# Side-chain swaps in an antibody against a NifU domain

The target was the NIF system FeS cluster assembly NifU C-terminal domain-containing protein from Spiroplasma: MEIKELEQKVKDILDQLRVYVTQDGGDMEFVALKDRIVYIRLLGNCVGCGLTEITYKEGIESILFEEFPYDIDGVELIM

The starting binder was an antibody Fv: VH: EVTLKESGPALVKPTQTLTLTCTFSGFSLSSSSGRVGWIRQPPGKALEWLANIDGDDDKYYNPSLKNRLTISKDTSKNQVVLTMTNMDPVDTATYYCARIIFDFFSVWGQGTMVTVSS VL: DIQMTQSPSSLSASVGDRVTITCLASEDIGFRLAWYQQKPGKAPKLLIYAADILQSGVPSRFSGSGSGTDYTLTISSLQPEDFATYYCQQDLSLPFTFGGGTKVEIK

Backbone model:
């Protein structure tokens, strides 16, 4: 899959997954896709909530691994 | 590969306590992505959510059954245990455990049928 | 509690038909909706989450749509293996609740 196509598909999925973040009073944004790692930023009320951030990171990773098993190696949070 | 399997008695008498064990593989309850829930389905009827447990040992119960349910985990054995007190014939159902991602049930066990009868 | 109402409760269809199943929530659930398929004697299988995201391994003939309180599962061309009961679930708030199910039968 081309990197531009992969990036757009990842952005589309992340936009739809916002429903899980905004209900907790936060938001998230795509930052970058680099070296098979998706970088995201969490925003709003849950910023700095360690367990909540881990929940979102691991949930998003699980979904992206299933959708892109050969193209994505992980998700990382950027401050 | 994520799998889950329910185990427990097939027959329980009214007023007795039901104990069900969910044994799973392919993920760990030591992380928040390792959340597990219980759902039941009476024969020919809709699904009913019972309880969730997460890696931080936070526990959530259906309010209609809250006083009857206890959920616990053994992370070293990859097991979650559900206990339901004061069983009644209306509690006859297939009981499922499932892996939770966010708040939906991504992978389900095969289910175990529990009949509550004299 | 958020009530989920599915319609129809059952339908008969032929292989190749386009099938549409509706799920109505008693309040706005903000795309927090999952669809499950259940065959007789089997556990439910996740088809769709977040209203329109197709679970990995699920055929592309399945699609979800909707917003607010009104959501739809569509099967664009029904296959023999699609005869099953379908359930929606809101995952916005506790208690998580399911629709009553829609049984899809062979015509």
């Amino acid at each position: 899959m081309e990197i531009k196509e992969l990036e757009q598909k990842v952005k589309d999925i992340l936009d739809q997954l916002r429903v899980y973040v905004t209900q907790d009073g936060g938001d998230m944004e795509f930052v970058a896709l680099k070296d098979r790692i998706v970088y995201i930023r969490l925003l709003g009320n849950c910023v700095g909530c360690g367990l909540t951030e881990i929940t979102y990171k691991e949930g998003i990773e699980s979904i992206l691994f299933e959708e892109f098993p050969y193209d994505i190696d992980g998700v990382e949070l950027i401050m | 590969e994520v799998t889950l399997k329910e185990s427990g008695p097939a027959l329980v008498k009214p007023t007795q306590t039901l104990t069900l064990t969910c044994t799973f593989s392919g993920f760990s309850l030591s992380s928040s992505s390792g959340r597990v829930g219980w759902i039941r389905q009476p024969p020919g009827k809709a699904l009913e959510w019972l309880a969730n447990i997460d890696g931080d040992d936070d526990k959530y119960y259906n309010p209609s059954l809250k006083n009857r349910l206890t959920i616990s985990k053994d992370t070293s054995k990859n097991q979650v245990v559900l206990t339901m007190t004061n069983m009644d014939p209306v509690d006859t159902a297939t009981y499922y455990c499932a892996r939770i991602i966010f708040d939906f049930f991504s992978v389900w066990g095969q289910g175990t049928m529990v009949t509550v009868s004299s | 509690d958020i009530q989920m109402t599915q319609s129809p409760s059952s339908l008969s269809a032929s292989v190749g038909d386009r099938v549409t199943i509706t799920c109505l929530a008693s309040e706005d659930i903000g795309f927090r909706l999952a669809w499950y398929q259940q065959k007789p004697g089997k556990a439910p299988k996740l088809l769709i989450y977040a209203a329109d995201i197709l679970q990995s391994g699920v055929p592309s003939r399945f699609s979800g749509s909707g917003s607010g309180t009104d959501y739809t599962l569509t099967i664009s061309s029904l296959q023999p293996e699609d005869f099953a009961t379908y359930y929606c679930q809101q995952d916005l708030s506790l208690p998580f609740t399911f629709g009553g199910g829609t049984k899809v039968e062979i015509k």

Numbering runs sequentially along each chain. Binder residues are labelled heavy or light, and all others belong to the target. Every structure and binding outcome here was predicted by computer, not measured.

The site was mostly helical. One stretch presented Gln16, Leu17, Val19 and Tyr20, and another ran from Ile54 to Glu67, with Gln23 and Leu51 on nearby loops. The heavy chain's CDR-H3 loop bridged both stretches.

## Mutant 1

The swaps were light A50W and I53K. Light Ala50 had rested against Tyr20, hydrogen-bonding to it through the backbone, and light Ile53 had touched Gln16.

The mutant's predicted affinity seemed lower than that of the starting design, which was kept. No reliable pose emerged. Tryptophan may have crowded Tyr20, but the lysine could also have been responsible.

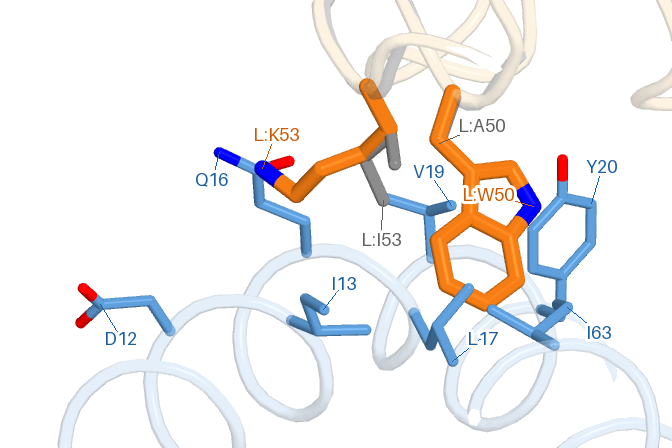
Light A50W and I53K are overlaid on the earlier pose near Gln16 and Tyr20, with old side chains gray, new ones orange and target residues blue. In every panel, a dashed line is a polar contact in that particular model; the text counts only contacts that most of the models share.

## Mutant 2

Heavy S33N and I101W came with light A50M and L54K. Heavy Ser33 had bonded to Glu58, and heavy Ile101 had covered Gly59 and Ile63. Light Ala50 had met Tyr20, while light Leu54 had grazed Glu67.

Taken together, the swaps were predicted to disfavor binding strongly and were dropped. The complex could not be placed with confidence. Possibly the larger side chains did not fit against the helices.

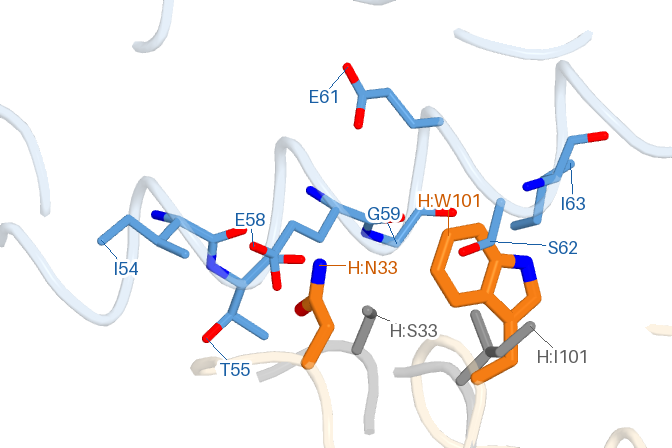
Heavy I101W and S33N are overlaid on the earlier pose near Glu58, Gly59 and Ile63.

## Mutant 3

Heavy F104H joined light I53D, L54F and S56N. The old residues had touched Tyr20, Gln16, Glu67 (faintly) and Glu66, respectively, with light Ser56 bonding to the Glu66 backbone.

Against the target, this form was predicted to perform worse than the starting design. Its pose was uncertain, though making two hydrophobic contact residues polar may have weakened the packing.

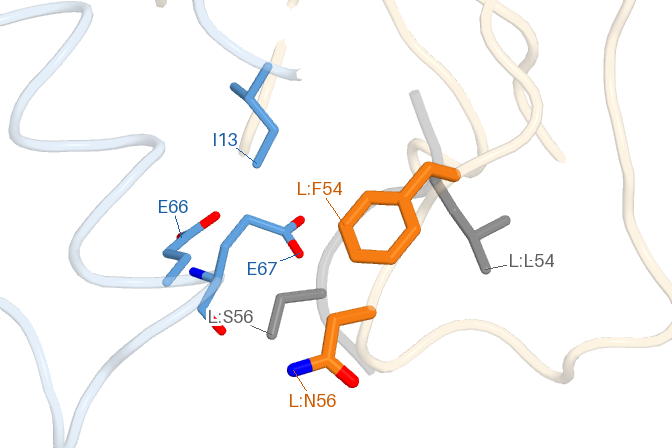
Light S56N and L54F are overlaid on the earlier pose near Glu66 and Glu67.

## Mutant 4

Heavy I101Q was paired with light R32M. The isoleucine had covered Gly59 and Ile63. The arginine had lain against Val19 and Tyr20, bonding to the Val19 backbone.

Computed affinity was lower than for the best design so far, and there was no dependable pose. Glutamine may suit a nonpolar patch poorly, and methionine cannot donate arginine's hydrogen bond.

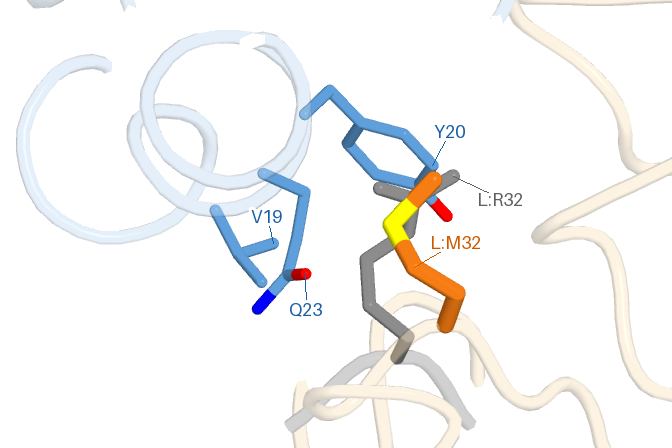
Light R32M is shown with Val19, Tyr20 and Gln23.

## Mutant 5

Heavy S33R and D56E replaced a serine that had contacted Glu58 and an aspartate that had touched Leu51.

Predicted affinity seemed about the same, so the starting design stayed. Heavy Arg33 kept the backbone hydrogen bond to Glu58, and heavy Glu56 still met Leu51. A backbone bond can survive a change of side chain, which may explain the tolerance.

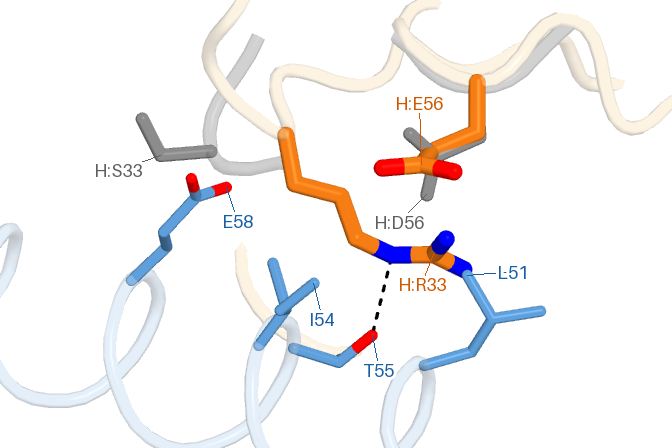
Heavy S33R and D56E are shown near Leu51 and Glu58, with the old binder overlaid on the new pose.

## Mutant 6

The swaps were light R32V and D91V. The arginine had bonded to the Val19 backbone and leaned on Tyr20, while the aspartate had bonded to Tyr20.

As a pair, they appeared to disfavor modelled binding strongly and were discarded. No trustworthy pose resulted. Short, nonpolar valines probably lost both the reach and the polar contacts around Tyr20.

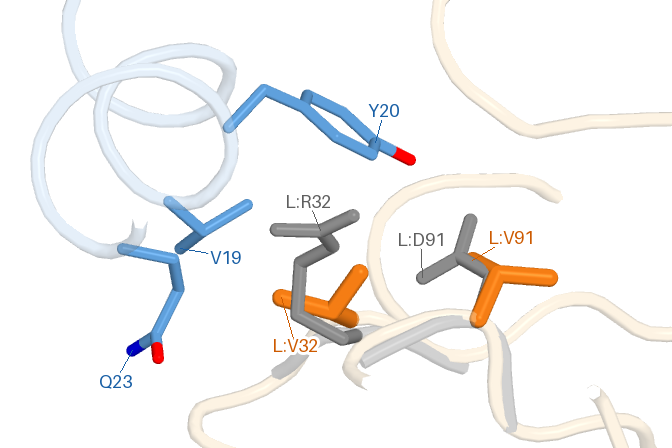
Light R32V and D91V are overlaid on the earlier pose near Val19, Tyr20 and Gln23.

## Mutant 7

Heavy S32P came with light L92F. The serine had brushed Leu51, Ile54, Thr55 and Glu58, and the leucine had touched Gln23.

This form was predicted to perform on a par with the starting design and was not adopted. Heavy Pro32 settled against Ile54, and light Phe92 added a backbone hydrogen bond to Gln23. These peripheral contacts apparently offered little net gain.

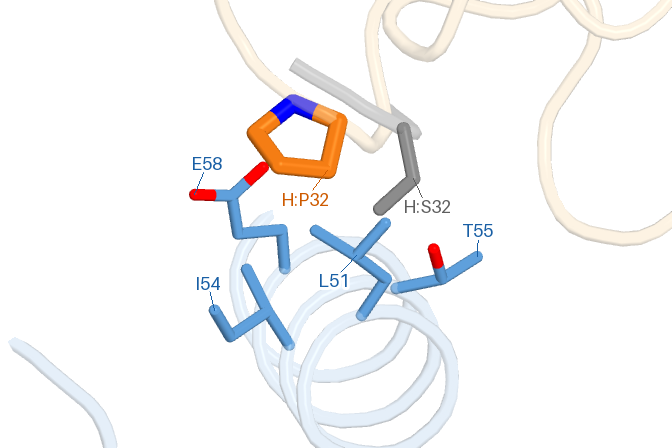
Heavy S32P is shown with Leu51, Ile54, Thr55 and Glu58.

## Mutant 8

Heavy F102L and D103F changed neighbors in CDR-H3. Heavy Phe102 had touched Leu17, Tyr20, Tyr56, Gly59, Ile60 and Ile63, whereas heavy Asp103 had lacked a steady partner.

Predicted affinity was far higher, and this became the best design so far. Heavy Leu102 kept Tyr20, Tyr56 and Gly59, while heavy Phe103 reached Tyr20, Leu51 and Tyr56. Light Asp91 lost its bond to Tyr20. Two hydrophobic side chains may have fitted this surface better than one large ring, although neither swap was tested alone.

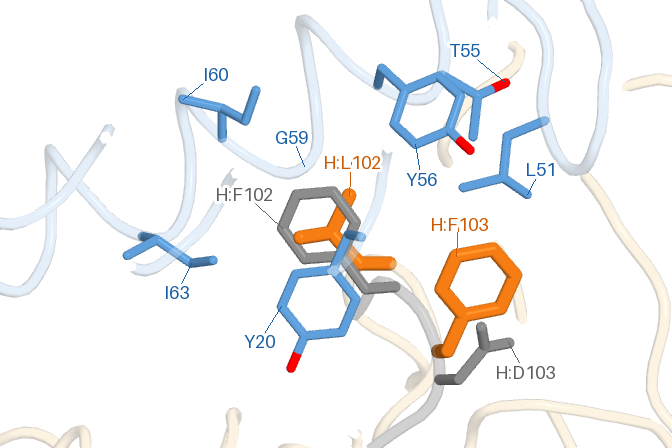
Heavy F102L and D103F are shown with Tyr20, Leu51, Tyr56 and Gly59.

## Mutant 9

Heavy R35N and L102F joined light I53L and L92F. Heavy Arg35 had touched Thr55, and heavy Leu102 had met Tyr20, Tyr56 and Gly59. Light Ile53 had covered Gln16 and Leu17, and light Leu92 had met Gln23.

Computed affinity seemed far lower than that of mutant 8, which stayed. Heavy Phe102 regained Ile60 and Ile63, but heavy Asn35 had no steady contact and light Ala50 lost its bond to Tyr20. Adjacent phenylalanines may have shifted the fit.

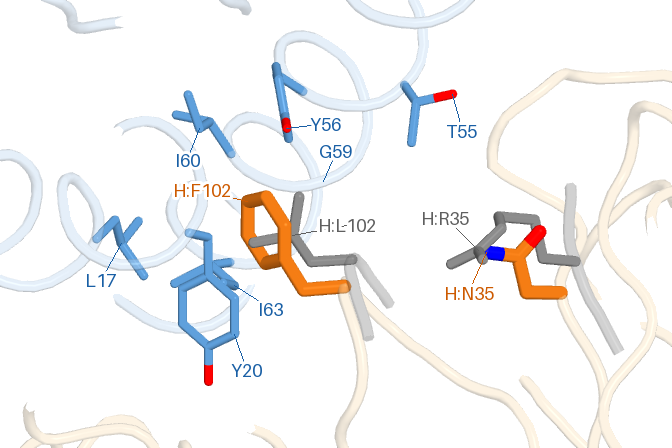
Heavy L102F and R35N are shown with Tyr20, Thr55, Tyr56 and Ile63.

## Mutant 10

Heavy S33A and F103D came with light D52S and L92F. Heavy Ser33 had bonded to Glu58, and heavy Phe103 had touched Tyr20, Leu51 and Tyr56. Light Asp52 had grazed Gln16, and light Leu92 had met Gln23.

Together, the swaps appeared roughly neutral for predicted binding and were not kept. Both heavy positions lost most or all contact. Light Ser52, Asp91 and Phe92 gained hydrogen bonds to Gln16, Tyr20 and Gln23, respectively, perhaps compensating. Heavy Phe103 was thus dispensable in this setting.

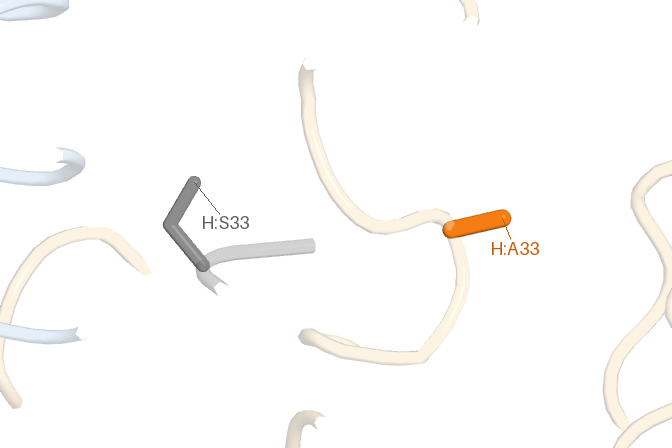
Heavy S33A is shown with the old binder overlaid on the new pose and no target residue near enough to draw.

## Mutant 11

Heavy S31R, L102W and F104Y joined light S56A. Heavy Ser31 had grazed Glu58, heavy Leu102 had met Tyr20, Tyr56 and Gly59, and heavy Phe104 had covered Tyr20 and Ile63. Light Ser56 had touched Glu66.

This form was predicted to perform far worse than mutant 8. Heavy Arg31 formed salt bridges with Glu58 and Glu61, and heavy Trp102 made broad contact. However, heavy Ile101 left Gly59, heavy Tyr104 lost Ile63, and light Ala56 only skimmed Glu66. The bulky tryptophan may have displaced its neighbors.

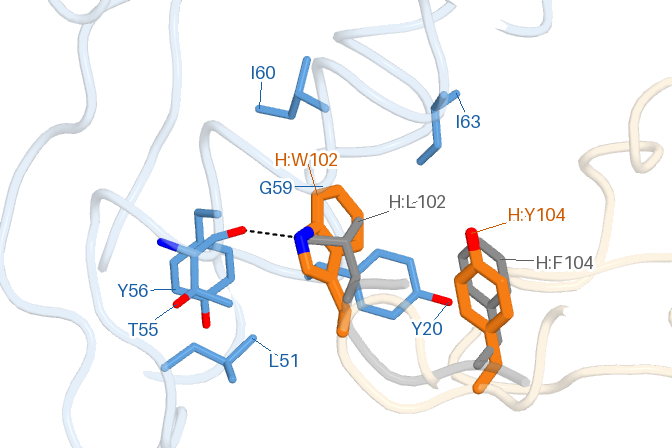
Heavy L102W and F104Y are shown with Tyr20, Tyr56, Gly59 and Ile63.

## Mutant 12

Light Y49H and L92F replaced a framework tyrosine that had touched Ile63 and the leucine beside Gln23.

Expected affinity was lower, so mutant 8 stayed. Both contacts survived, and light Ser56 and Asp91 gained hydrogen bonds to Glu66 and Tyr20. The contacts did not explain the decline.

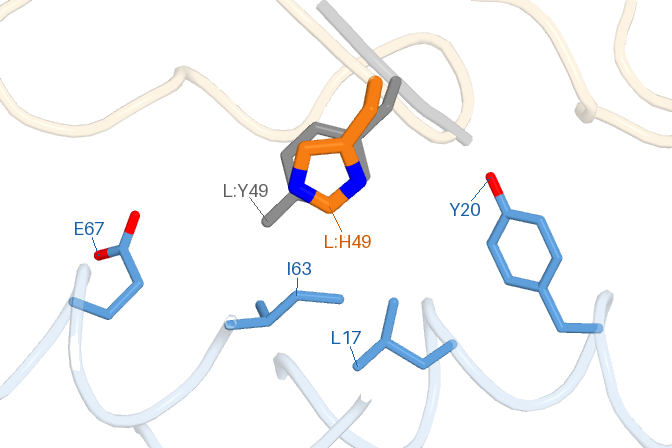
Light Y49H is shown with Leu17, Tyr20, Ile63 and Glu67.

## Mutant 13

Heavy S31Y, S33R and L102F came with light I53F. Heavy Ser31 had grazed Glu58, heavy Ser33 had bonded to it, and heavy Leu102 had met Tyr20, Tyr56 and Gly59. Light Ile53 had covered Gln16 and Leu17.

Modelled affinity seemed lower than that of mutant 8. Heavy Arg33 left Glu58 and sat near the like-charged Lys57. Heavy Phe102 spread further, heavy Phe103 lost Tyr20, and light Phe53 traded Leu17 for Ile13 and Glu67. Repulsion and crowding were both plausible causes.

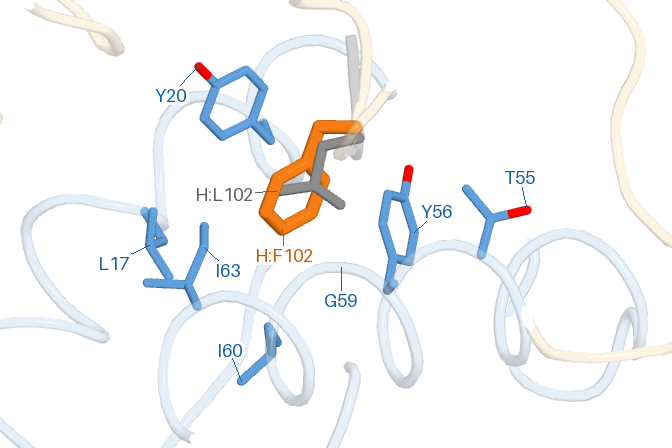
Heavy L102F is shown with Leu17, Tyr20, Tyr56 and Ile63.

## Mutant 14

Heavy D56E joined light G30S, Y49H and D52S. Light Tyr49 had rested on Ile63. Heavy Asp56, light Gly30 and light Asp52 had only brushed Thr52, Val19 and Gln16, respectively.

Together, the swaps were predicted to favor binding, and all were carried forward. Light His49 kept Ile63 and bonded to Tyr20, light Ser52 bonded to Gln16, and heavy Leu102 gained Ile63. The other two swaps stayed peripheral. The new bonds may have helped, but context mattered, since the same histidine had made no Tyr20 bond in mutant 12.

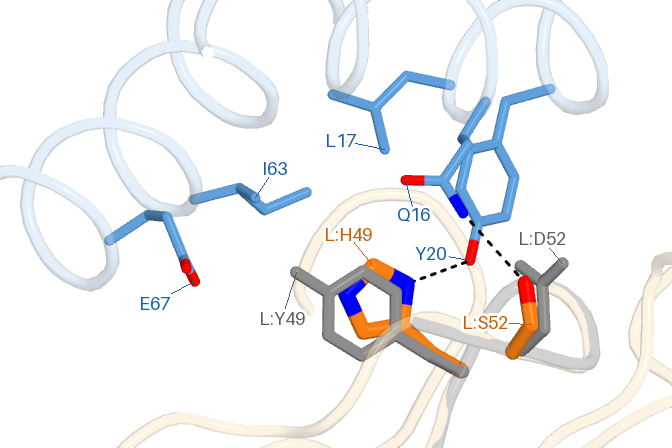
Light Y49H and D52S are shown with Gln16, Tyr20 and Ile63.

## Mutant 15

Heavy Y60H came with light S30F, R32Y and L54V. Heavy Tyr60 had lacked steady contact, light Ser30 and Leu54 had grazed Val19 and Glu67, and light Arg32 had lain against Val19 and Tyr20.

This form was predicted to perform far worse than mutant 14, with no reliable pose. Losing light Arg32 was a plausible cause, as mutants with methionine or valine there had also declined.

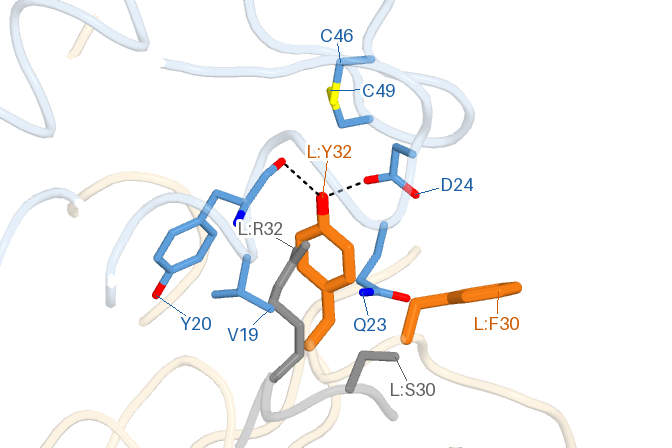
Light R32Y and S30F are shown with Val19, Tyr20 and Gln23.

## Mutant 16

Heavy S32P and F103D joined light I53L and L92F. Heavy Ser32 had touched Ile54 and bonded to Thr55 and Glu58, while heavy Phe103 had covered Tyr20, Leu51 and Tyr56. Light Ile53 had met Gln16 and Leu17, and light Leu92 had met Gln23.

Computed affinity was far lower than for the best design so far. Heavy Pro32 touched Leu51 and Ile54 but made no hydrogen bonds, and heavy Asp103 only skimmed Tyr20. Light His49 and Ala50 lost their Tyr20 bonds. Both heavy swaps had appeared in neutral mutants, so the cost probably depended on their combination or the new background.

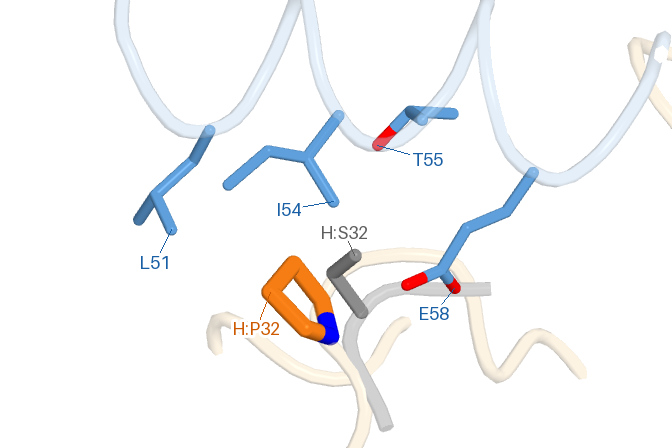
Heavy S32P is shown with Leu51, Ile54, Thr55 and Glu58.

## The resulting design

Mutant 14 was the overall best: VH: EVTLKESGPALVKPTQTLTLTCTFSGFSLSSSSGRVGWIRQPPGKALEWLANIDGEDDKYYNPSLKNRLTISKDTSKNQVVLTMTNMDPVDTATYYCARIILFFFSVWGQGTMVTVSS VL: DIQMTQSPSSLSASVGDRVTITCLASEDISFRLAWYQQKPGKAPKLLIHAASILQSGVPSRFSGSGSGTDYTLTISSLQPEDFATYYCQQDLSLPFTFGGGTKVEIK

It carried heavy D56E, F102L and D103F with light G30S, Y49H and D52S. Its predicted binding was far better than the start's, with moderate confidence in the modelled interface.

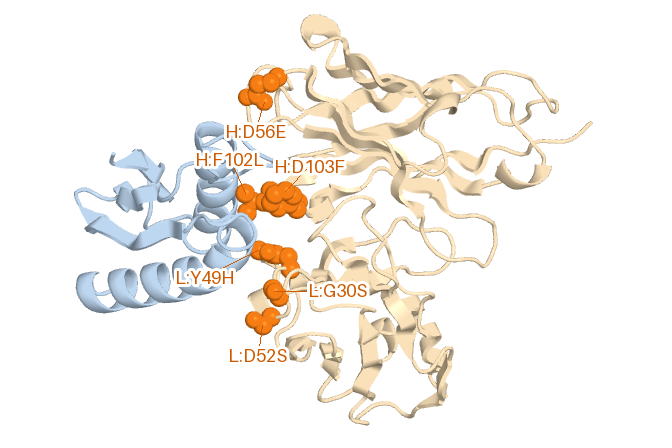
The whole complex is shown with the target pale blue, the binder pale orange and the changed side chains as orange spheres.

## What this target wants

The predictions favored a hydrophobic CDR-H3, with heavy Ile101, Leu102, Phe103 and Phe104 covering Tyr20, Leu51, Tyr56, Gly59 and Ile63. Beside heavy Phe103, leucine appeared to suit heavy position 102 better than phenylalanine or tryptophan, even though the rings touched more residues.

Around that core, they favored compact hydrogen-bonding partners: heavy Ser32 and Ser33 at Glu58, light His49 and the light Ala50 backbone at Tyr20, and light Ser52 at Gln16. Light Arg32 supplied a long side chain across Val19 and Tyr20, light Ile53 covered Gln16 and Leu17, and light Gln55 and Ser56 met Glu66.

The predictions disfavored mutants that enlarged light Ala50, put a charge at light position 53, or replaced light Arg32 or heavy Ile101. Every mutant combined swaps, so these preferences for single positions remain inferences.